# Interface edits in a minibinder against a Bacillaceae DMP19 family protein

The starting design was an 89-residue helical minibinder that lay with its first and third helices against a DMP19 family protein from Bacillaceae.

Target sequence: MKPQMKKSDLQDSNEIWNAVITVMTEYEYPSDSIVGNDTYLLYQYYSELESGGHESLFTWFSETIDMMGILQYSGKITALLEKIGAVEYAAIEKKYMIALWEKYNALENGEIEENAFYSILEKVDGEYYQLDGKLDHFLQNHFVEVHQQLIDIIE

Starting binder sequence: SYPQRLMDEYHRLHSLYKAAVLINAPEAAVNALAEEIEAQREVVKEALDAADPDDPEIQKMKRVLKRKAPLFGEARQKYLREMEAKRRQ

Modelled complex:
């Protein structure tokens, strides 16, 4: 069920950004909406990477990753990042996400030392941060493109 | 389970906090969410302490609670300081 919002509250890209994020905080994943599900995955990835890097993503999204399987999740997020034009971000995840997830679980199970995980985590998060917020731009354009499929716009 | 429902609420509050930051919500609203997160952390901790310590699901939730969610930008700031230090060598 798409939330209702007035057209007068969706006049520029900043208002659309805020509106889509608000929708995503209440989004029931998964749903029968392909666009809704795709946008949710992109938003959650972005939100966690901007707040706490890949460790934050794995901590808070581990149940979803376990349910999908890491191969399906990493493939999906990589494809979504490419679709919105964030090809440099997609390259990072294509190269590292599976190995990072495996080391995260190995650390959780006591199979490796902390420095074995955190040294590679810091490297990969560094590659993400070196792109210096470019993901905002691609995500903003995606939100503008799809918001009418996520929001029931009324006069 | 009861502990899982409380953990789900803890996660929901963190999600609301992150959204509030990303949309530049008023400082008072962001701070109120931070206070709710801390209150919920104590509620979750109490429930986990009362649960079966040998239950693998309880052990997993305890590990999640033990991890501190970094403040927005802390990981990025650590990276920038490391790069600055390398440039000065």
């Amino acid at each position: 069920m798409k939330p209702q919002m007035k057209k007068s509250d969706l006049q520029d890209s900043n208002e659309i950004w805020n509106a889509v994020i608000t929708v995503m905080t209440e989004y029931e994943y998964p749903s029968d909406s392909i666009v809704g599900n795709d946008t949710y995955l992109l938003y959650q990835y972005y939100s966690e990477l901007e707040s706490g890097g890949h460790e934050s993503l794995f901590t808070w999204f581990s149940e979803t990753i376990d349910m999908m399987g890491i191969l399906q999740y990493s493939g999906k997020i990589t494809a979504l990042l490419e679709k919105i034009g964030a090809v440099e971000y997609a390259a990072i995840e294509k190269k590292y996400m599976i190995a990072l997830w495996e080391k995260y679980n190995a650390l959780e199970n006591g199979e490796i030392e902390e420095n074995a995980f955190y040294s590679i985590l810091e490297k990969v998060d560094g590659e993400y941060y070196q792109l210096d917020g470019k993901l905002d731009h691609f995500l903003q354009n995606h939100f503008v493109e799809v918001h009418q499929q996520l929001i029931d716009i009324i006069e | 389970s009861y502990p899982q429902r409380l953990m789900d609420e803890y996660h929901r509050l963190h999600s609301l906090y992150k959204a509030a930051v990303l949309i530049n919500a008023p400082e008072a609203a962001v701070n109120a969410l931070a206070e709710e997160i801390e209150a919920q952390r104590e509620v979750v901790k109490e429930a986990l302490d009362a649960a079966d310590p040998d239950d693998p699901e309880i052990q997993k939730m305890k590990r999640v609670l033990k991890r501190k969610a970094p403040l927005f930008g802390e990981a990025r700031q650590k990276y920038l300081r490391e790069m600055e230090a390398k440039r000065r060598q």

All structures and binding effects described here were computed, and confirming them would take experiments.

On binder helix 1, Tyr10, His11 and His14 gathered around target Trp60, and Lys18 formed a salt bridge with target Glu48. Leu22 rested against target Tyr43, Tyr46 and Ser47, while Ile23 met target Asn18 and Ile21. On helix 3, Val64 touched target Thr59 and Trp60, and Arg63 and Arg67 paired with target Glu108. Each mutant was made by editing the template, meaning the best binder so far.

## The contact faces of helices 1 and 3

Mutant 1 changed lysine 18 to threonine, leucine 22 to tyrosine and valine 64 to threonine, and came out ahead in the prediction. Thr18 gave up the salt bridge and lay against target Ser47, Tyr22 hydrogen-bonded to the backbone of target Ser51, and Thr64 made no lasting contact. The binder shifted, bringing its Lys68 onto target Trp60 and its Leu71 onto target Glu55 and Ser56. No single edit could be credited, and all three entered the template.

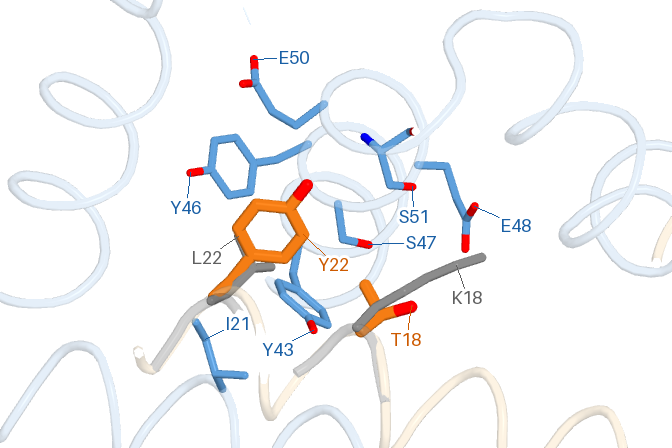
Leucine 22 to tyrosine and lysine 18 to threonine, with old side chains gray, new ones orange and target residues, including Tyr46, Ser47, Glu48 and Ser51, blue. Each close-up shows one of several predicted models, with close polar atoms joined by dashes; the text goes by what most predictions agree on, which may be fewer bonds.

Mutant 2, tyrosine 10 to glutamate with lysine 78 to arginine, was predicted to impair binding severely. Glu10 still touched target Trp60, and Arg78 hydrogen-bonded to the backbone of target Ser51 where lysine had used Glu50. A carboxylate may be a poor neighbor for the indole on this acidic surface, although the edits were not separated.

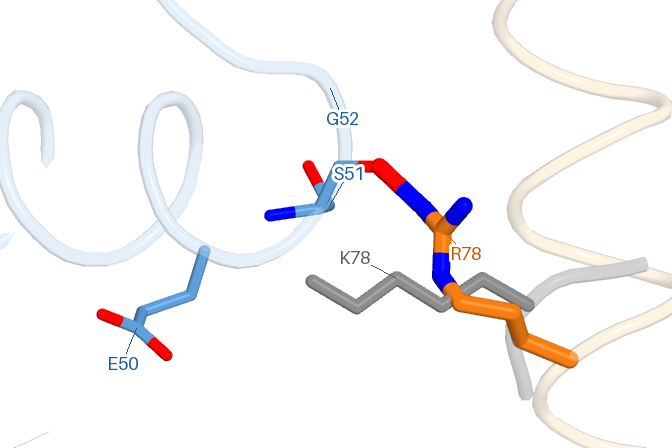
Lysine 78 to arginine beside target Glu50, Ser51 and Gly52.

Mutant 3 combined histidine 14 to asparagine, isoleucine 23 to leucine and leucine 71 to lysine, and fell far behind in the prediction. The original residues had touched target Glu48 and Trp60, Asn18 and Ile21, and Glu55, Ser56 and Thr59, respectively. The mutant could not be placed reliably, so no new contacts explained the loss.

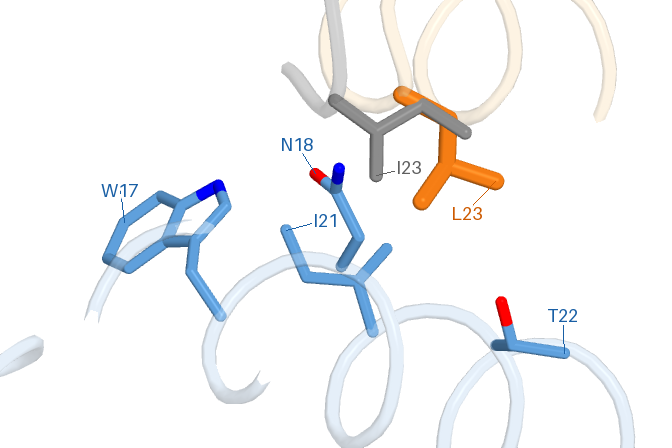
Isoleucine 23 to leucine near target Trp17, Asn18, Ile21 and Thr22.

In mutant 4, isoleucine 23 to histidine and arginine 67 to valine were predicted to be strongly deleterious. Its binding mode was also uncertain. Valine could not reproduce the salt bridge from Arg67 to target Glu108, and histidine would bring a polar ring to target Ile21, so either might have contributed.

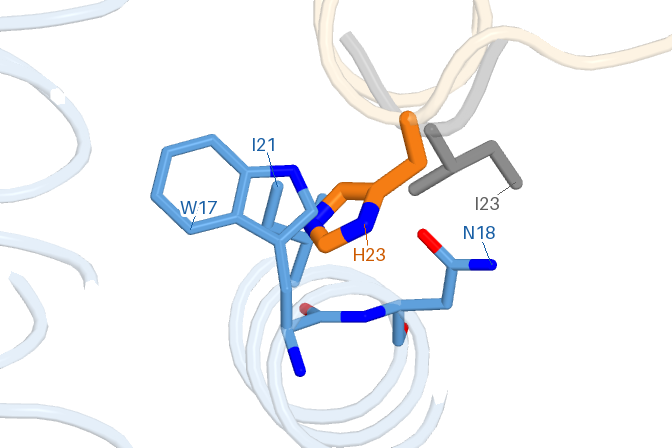
Isoleucine 23 to histidine, superimposed on the template's pose, with target Trp17, Asn18 and Ile21.

## Around target Glu48 and Ser51

Mutant 5 returned threonine 18 to lysine and tyrosine 22 to leucine, and the modelled interaction got stronger. Lys18 regained its salt bridge with target Glu48, and Leu22 again reached target Tyr43. This became the template. It differed from the start only by Thr64, which isolated that edit as beneficial in the prediction, perhaps through its effect on how helix 3 settled.

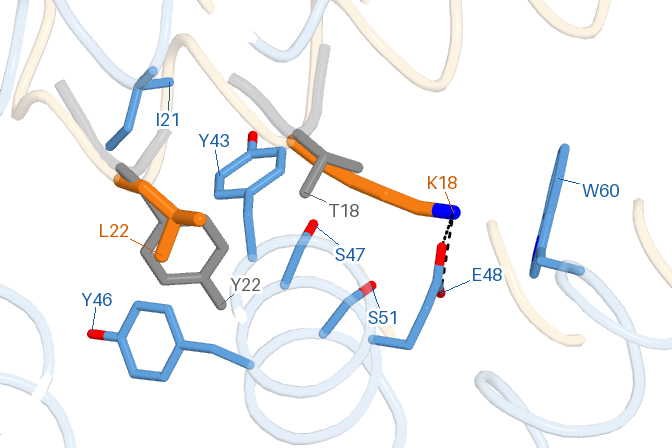
Tyrosine 22 to leucine and threonine 18 to lysine among target Tyr43, Tyr46, Ser47, Glu48 and Ser51.

Lysine 18 to tyrosine and alanine 19 to glutamine, in mutant 6, were expected to hurt binding badly. Tyr18 kept contact with target Ser51 but lost Glu48. Gln19 packed against target Ile21 and Thr25, which alanine had only grazed, and hydrogen-bonded to Thr22. The lost charge pair, crowding at position 19, or both could account for the result.

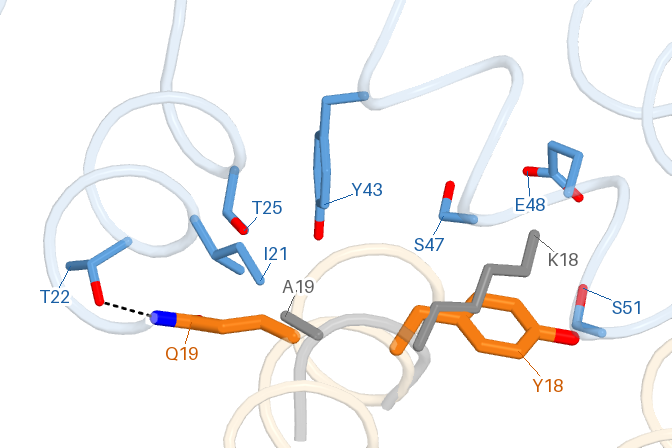
Lysine 18 to tyrosine and alanine 19 to glutamine with target Ile21, Thr22, Thr25, Glu48 and Ser51.

Mutant 7 carried lysine 18 to arginine, isoleucine 23 to lysine and lysine 68 to histidine, and came out behind in the prediction. Arg18 preserved the salt bridge, Lys23 added a hydrogen bond to target Thr22, and His68 hydrogen-bonded to target Trp60 but left Thr59. A charged side chain beside nonpolar target Ile21 was one possible cost.

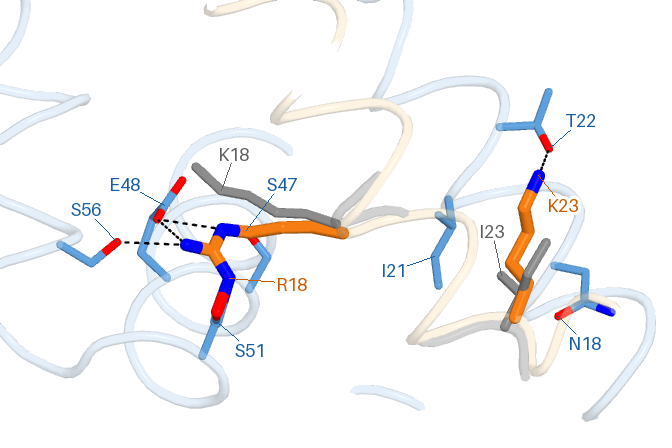
Lysine 18 to arginine and isoleucine 23 to lysine near target Asn18, Ile21, Thr22 and Glu48.

With serine 15 to tyrosine and glutamate 36 to alanine in mutant 8, the modelled interaction became much weaker. Ser15 had only brushed target Thr25, whereas Tyr15 pressed against it and hydrogen-bonded to target Gln44 and the Met24 backbone. Position 36, on helix 2, stayed out of the interface. The binder moved and its Lys68 lost target Thr59 and Trp60, suggesting that the large ring was accommodated at the expense of helix 3.

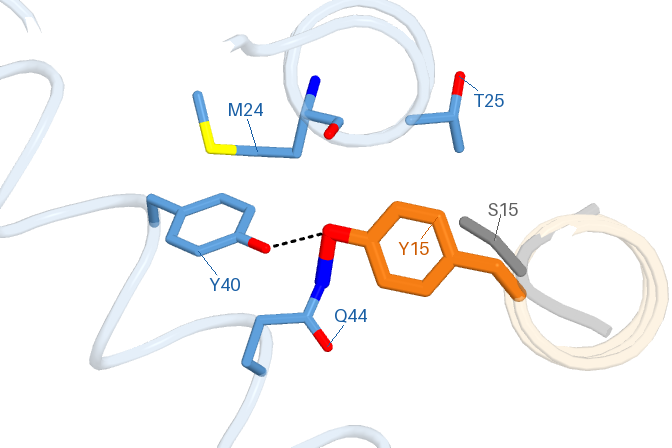
Serine 15 to tyrosine beside target Met24, Thr25, Tyr40 and Gln44.

Mutant 9, lysine 18 to arginine with leucine 71 to asparagine, was predicted to be highly deleterious. Arg18 kept the salt bridge and added hydrogen bonds to target Ser47 and Ser51. However, Asn71 lost the packing that leucine had made with target Glu55 and Thr59, and the pose changed. That loss plausibly mattered, though arginine, also present in mutant 7, could not be cleared.

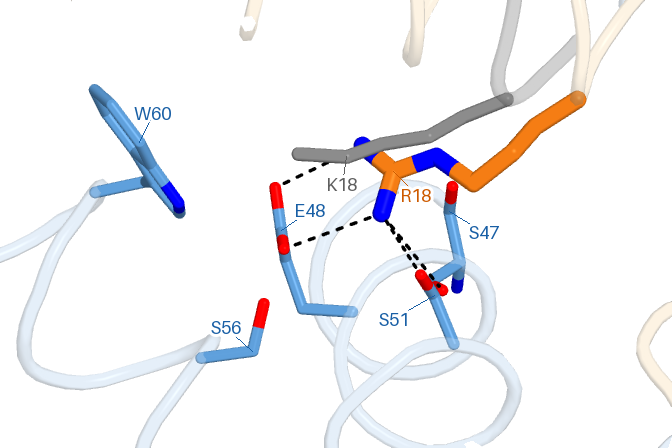
Lysine 18 to arginine with target Ser47, Glu48 and Ser51.

## The surfaces around target Trp60, Glu55 and Ile21

Mutant 10 changed histidine 14 to valine and proline 70 to arginine, and was predicted to improve binding. Val14, like histidine, lay against target Trp60. Where proline had made no stable contact, Arg70 formed a salt bridge with target Glu55 and a hydrogen bond to Tyr118. Binder Tyr10 and Leu16 also engaged target Trp60 and Thr25, respectively. The new charge pair offered a likely but unisolated explanation, and both edits joined the template.

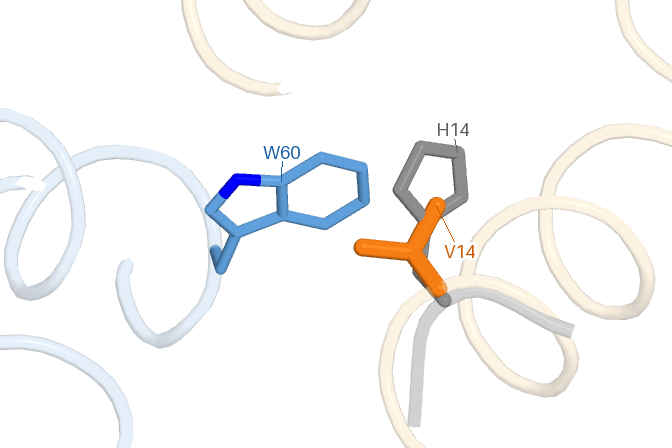
Histidine 14 to valine against target Trp60.

Leucine 16 to phenylalanine and leucine 22 to phenylalanine, in mutant 11, were predicted to be neutral. Phe16 stayed on target Thr25. Phe22 exchanged target Tyr43 for Glu50 while keeping its backbone hydrogen bond to target Trp17. Both sites seemed to accept a larger hydrophobic group, but the template retained its leucines.

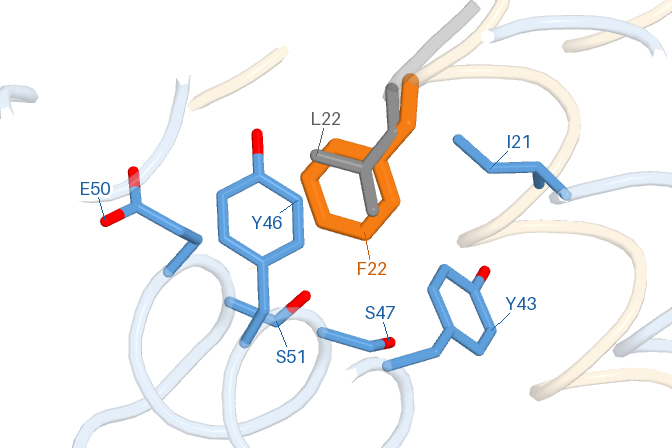
Leucine 22 to phenylalanine among target Tyr43, Tyr46, Ser47 and Glu50.

Mutant 12 paired alanine 19 to valine with arginine 70 to tyrosine, and the modelled interaction weakened. Val19 packed more closely with target Ile21 and Thr25, but Tyr70 scarcely reached target Glu55 and lacked the bond to Tyr118. This fitted a useful role for Arg70, without excluding a penalty for bulk at position 19.

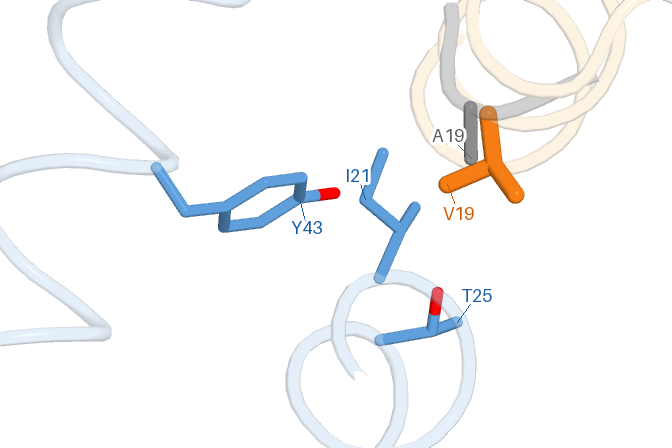
Alanine 19 to valine near target Ile21, Thr25 and Tyr43.

For mutant 13, tyrosine 10 to leucine and isoleucine 23 to alanine left predicted binding essentially unchanged. Leu10 only skimmed target Trp60, and Ala23 largely withdrew from target Asn18 and Ile21. The original packing therefore appeared dispensable here, although neither edit was kept.

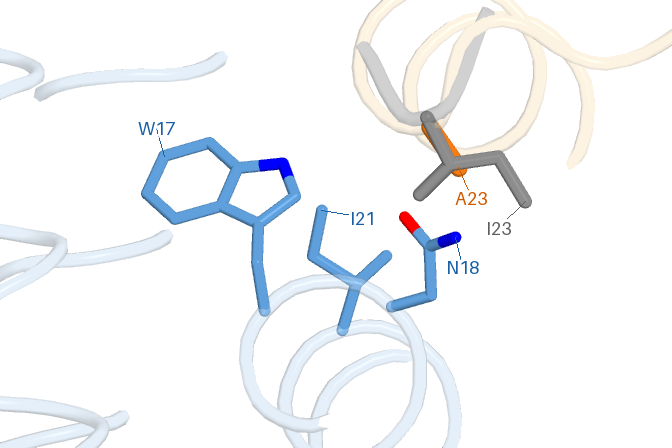
Isoleucine 23 to alanine with target Trp17, Asn18 and Ile21.

Mutant 14, isoleucine 23 to valine with arginine 67 to valine, came out about level in the prediction and was not adopted. Val23 preserved the contacts of isoleucine, while Val67 lost salt bridges to target Glu55 and Glu108. This tolerance pointed toward His23 as the difficulty in mutant 4, although that template had differed, notably in lacking Lys18 and Arg70.

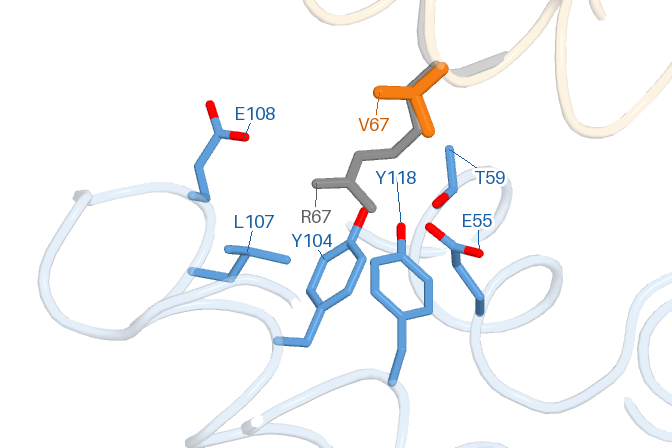
Arginine 67 to valine near target Glu55, Thr59, Tyr104 and Glu108.

Valine 14 to isoleucine and leucine 71 to phenylalanine, in mutant 15, were expected to hurt binding greatly. Phe71 added target Ser56 to its contacts with Glu55 and Thr59, but both Ile14 and binder Tyr10 lost target Trp60. Extra bulk at either position may have disturbed the fit around the indole.

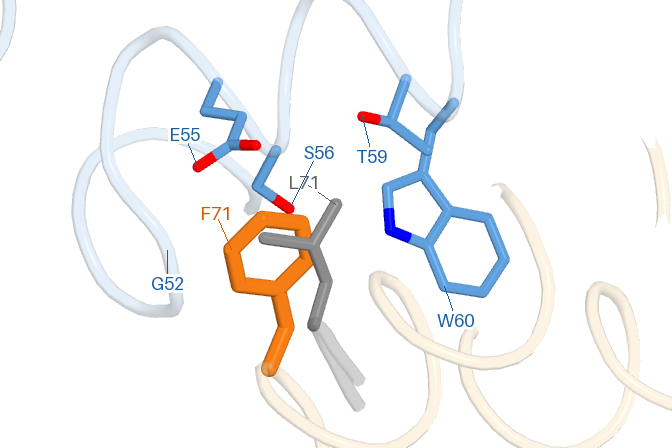
Leucine 71 to phenylalanine with target Glu55, Ser56, Thr59 and Trp60.

## The interface as a whole

Mutant 10 was the best design, far ahead of the start in the prediction and with a confidently modelled interface. It carried valine 64 to threonine, histidine 14 to valine and proline 70 to arginine.

Final binder sequence: SYPQRLMDEYHRLVSLYKAAVLINAPEAAVNALAEEIEAQREVVKEALDAADPDDPEIQKMKRTLKRKARLFGEARQKYLREMEAKRRQ

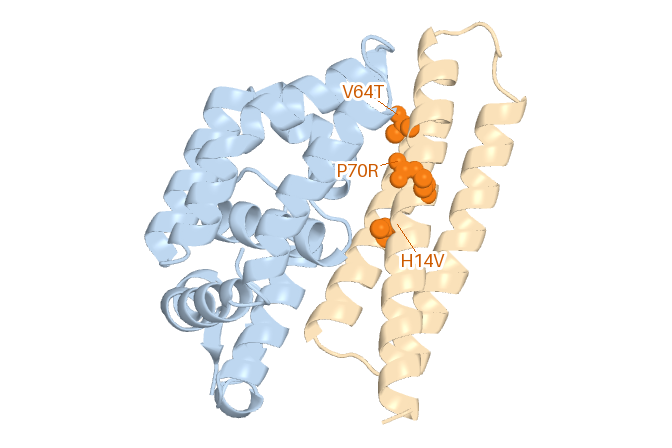
The final complex, with the target pale blue, the binder pale orange and side chains that differ from the start as orange spheres.

The predictions favored positive side chains facing target glutamates, with binder Lys18 at Glu48 and Arg70 at Glu55. They also favored moderate hydrophobic groups: Val14 on target Trp60, Leu71 on target Glu55 and Thr59, and leucine or phenylalanine at position 22 beside target Tyr46. Threonine was preferred to valine at position 64, while binder positions 10, 23 and 67 tolerated smaller nonpolar residues. With the caveat that these edits came in combinations, the predictions argued against enlarging Ser15 or Ala19, replacing Leu71, or placing glutamate at position 10 or a large polar residue at position 23.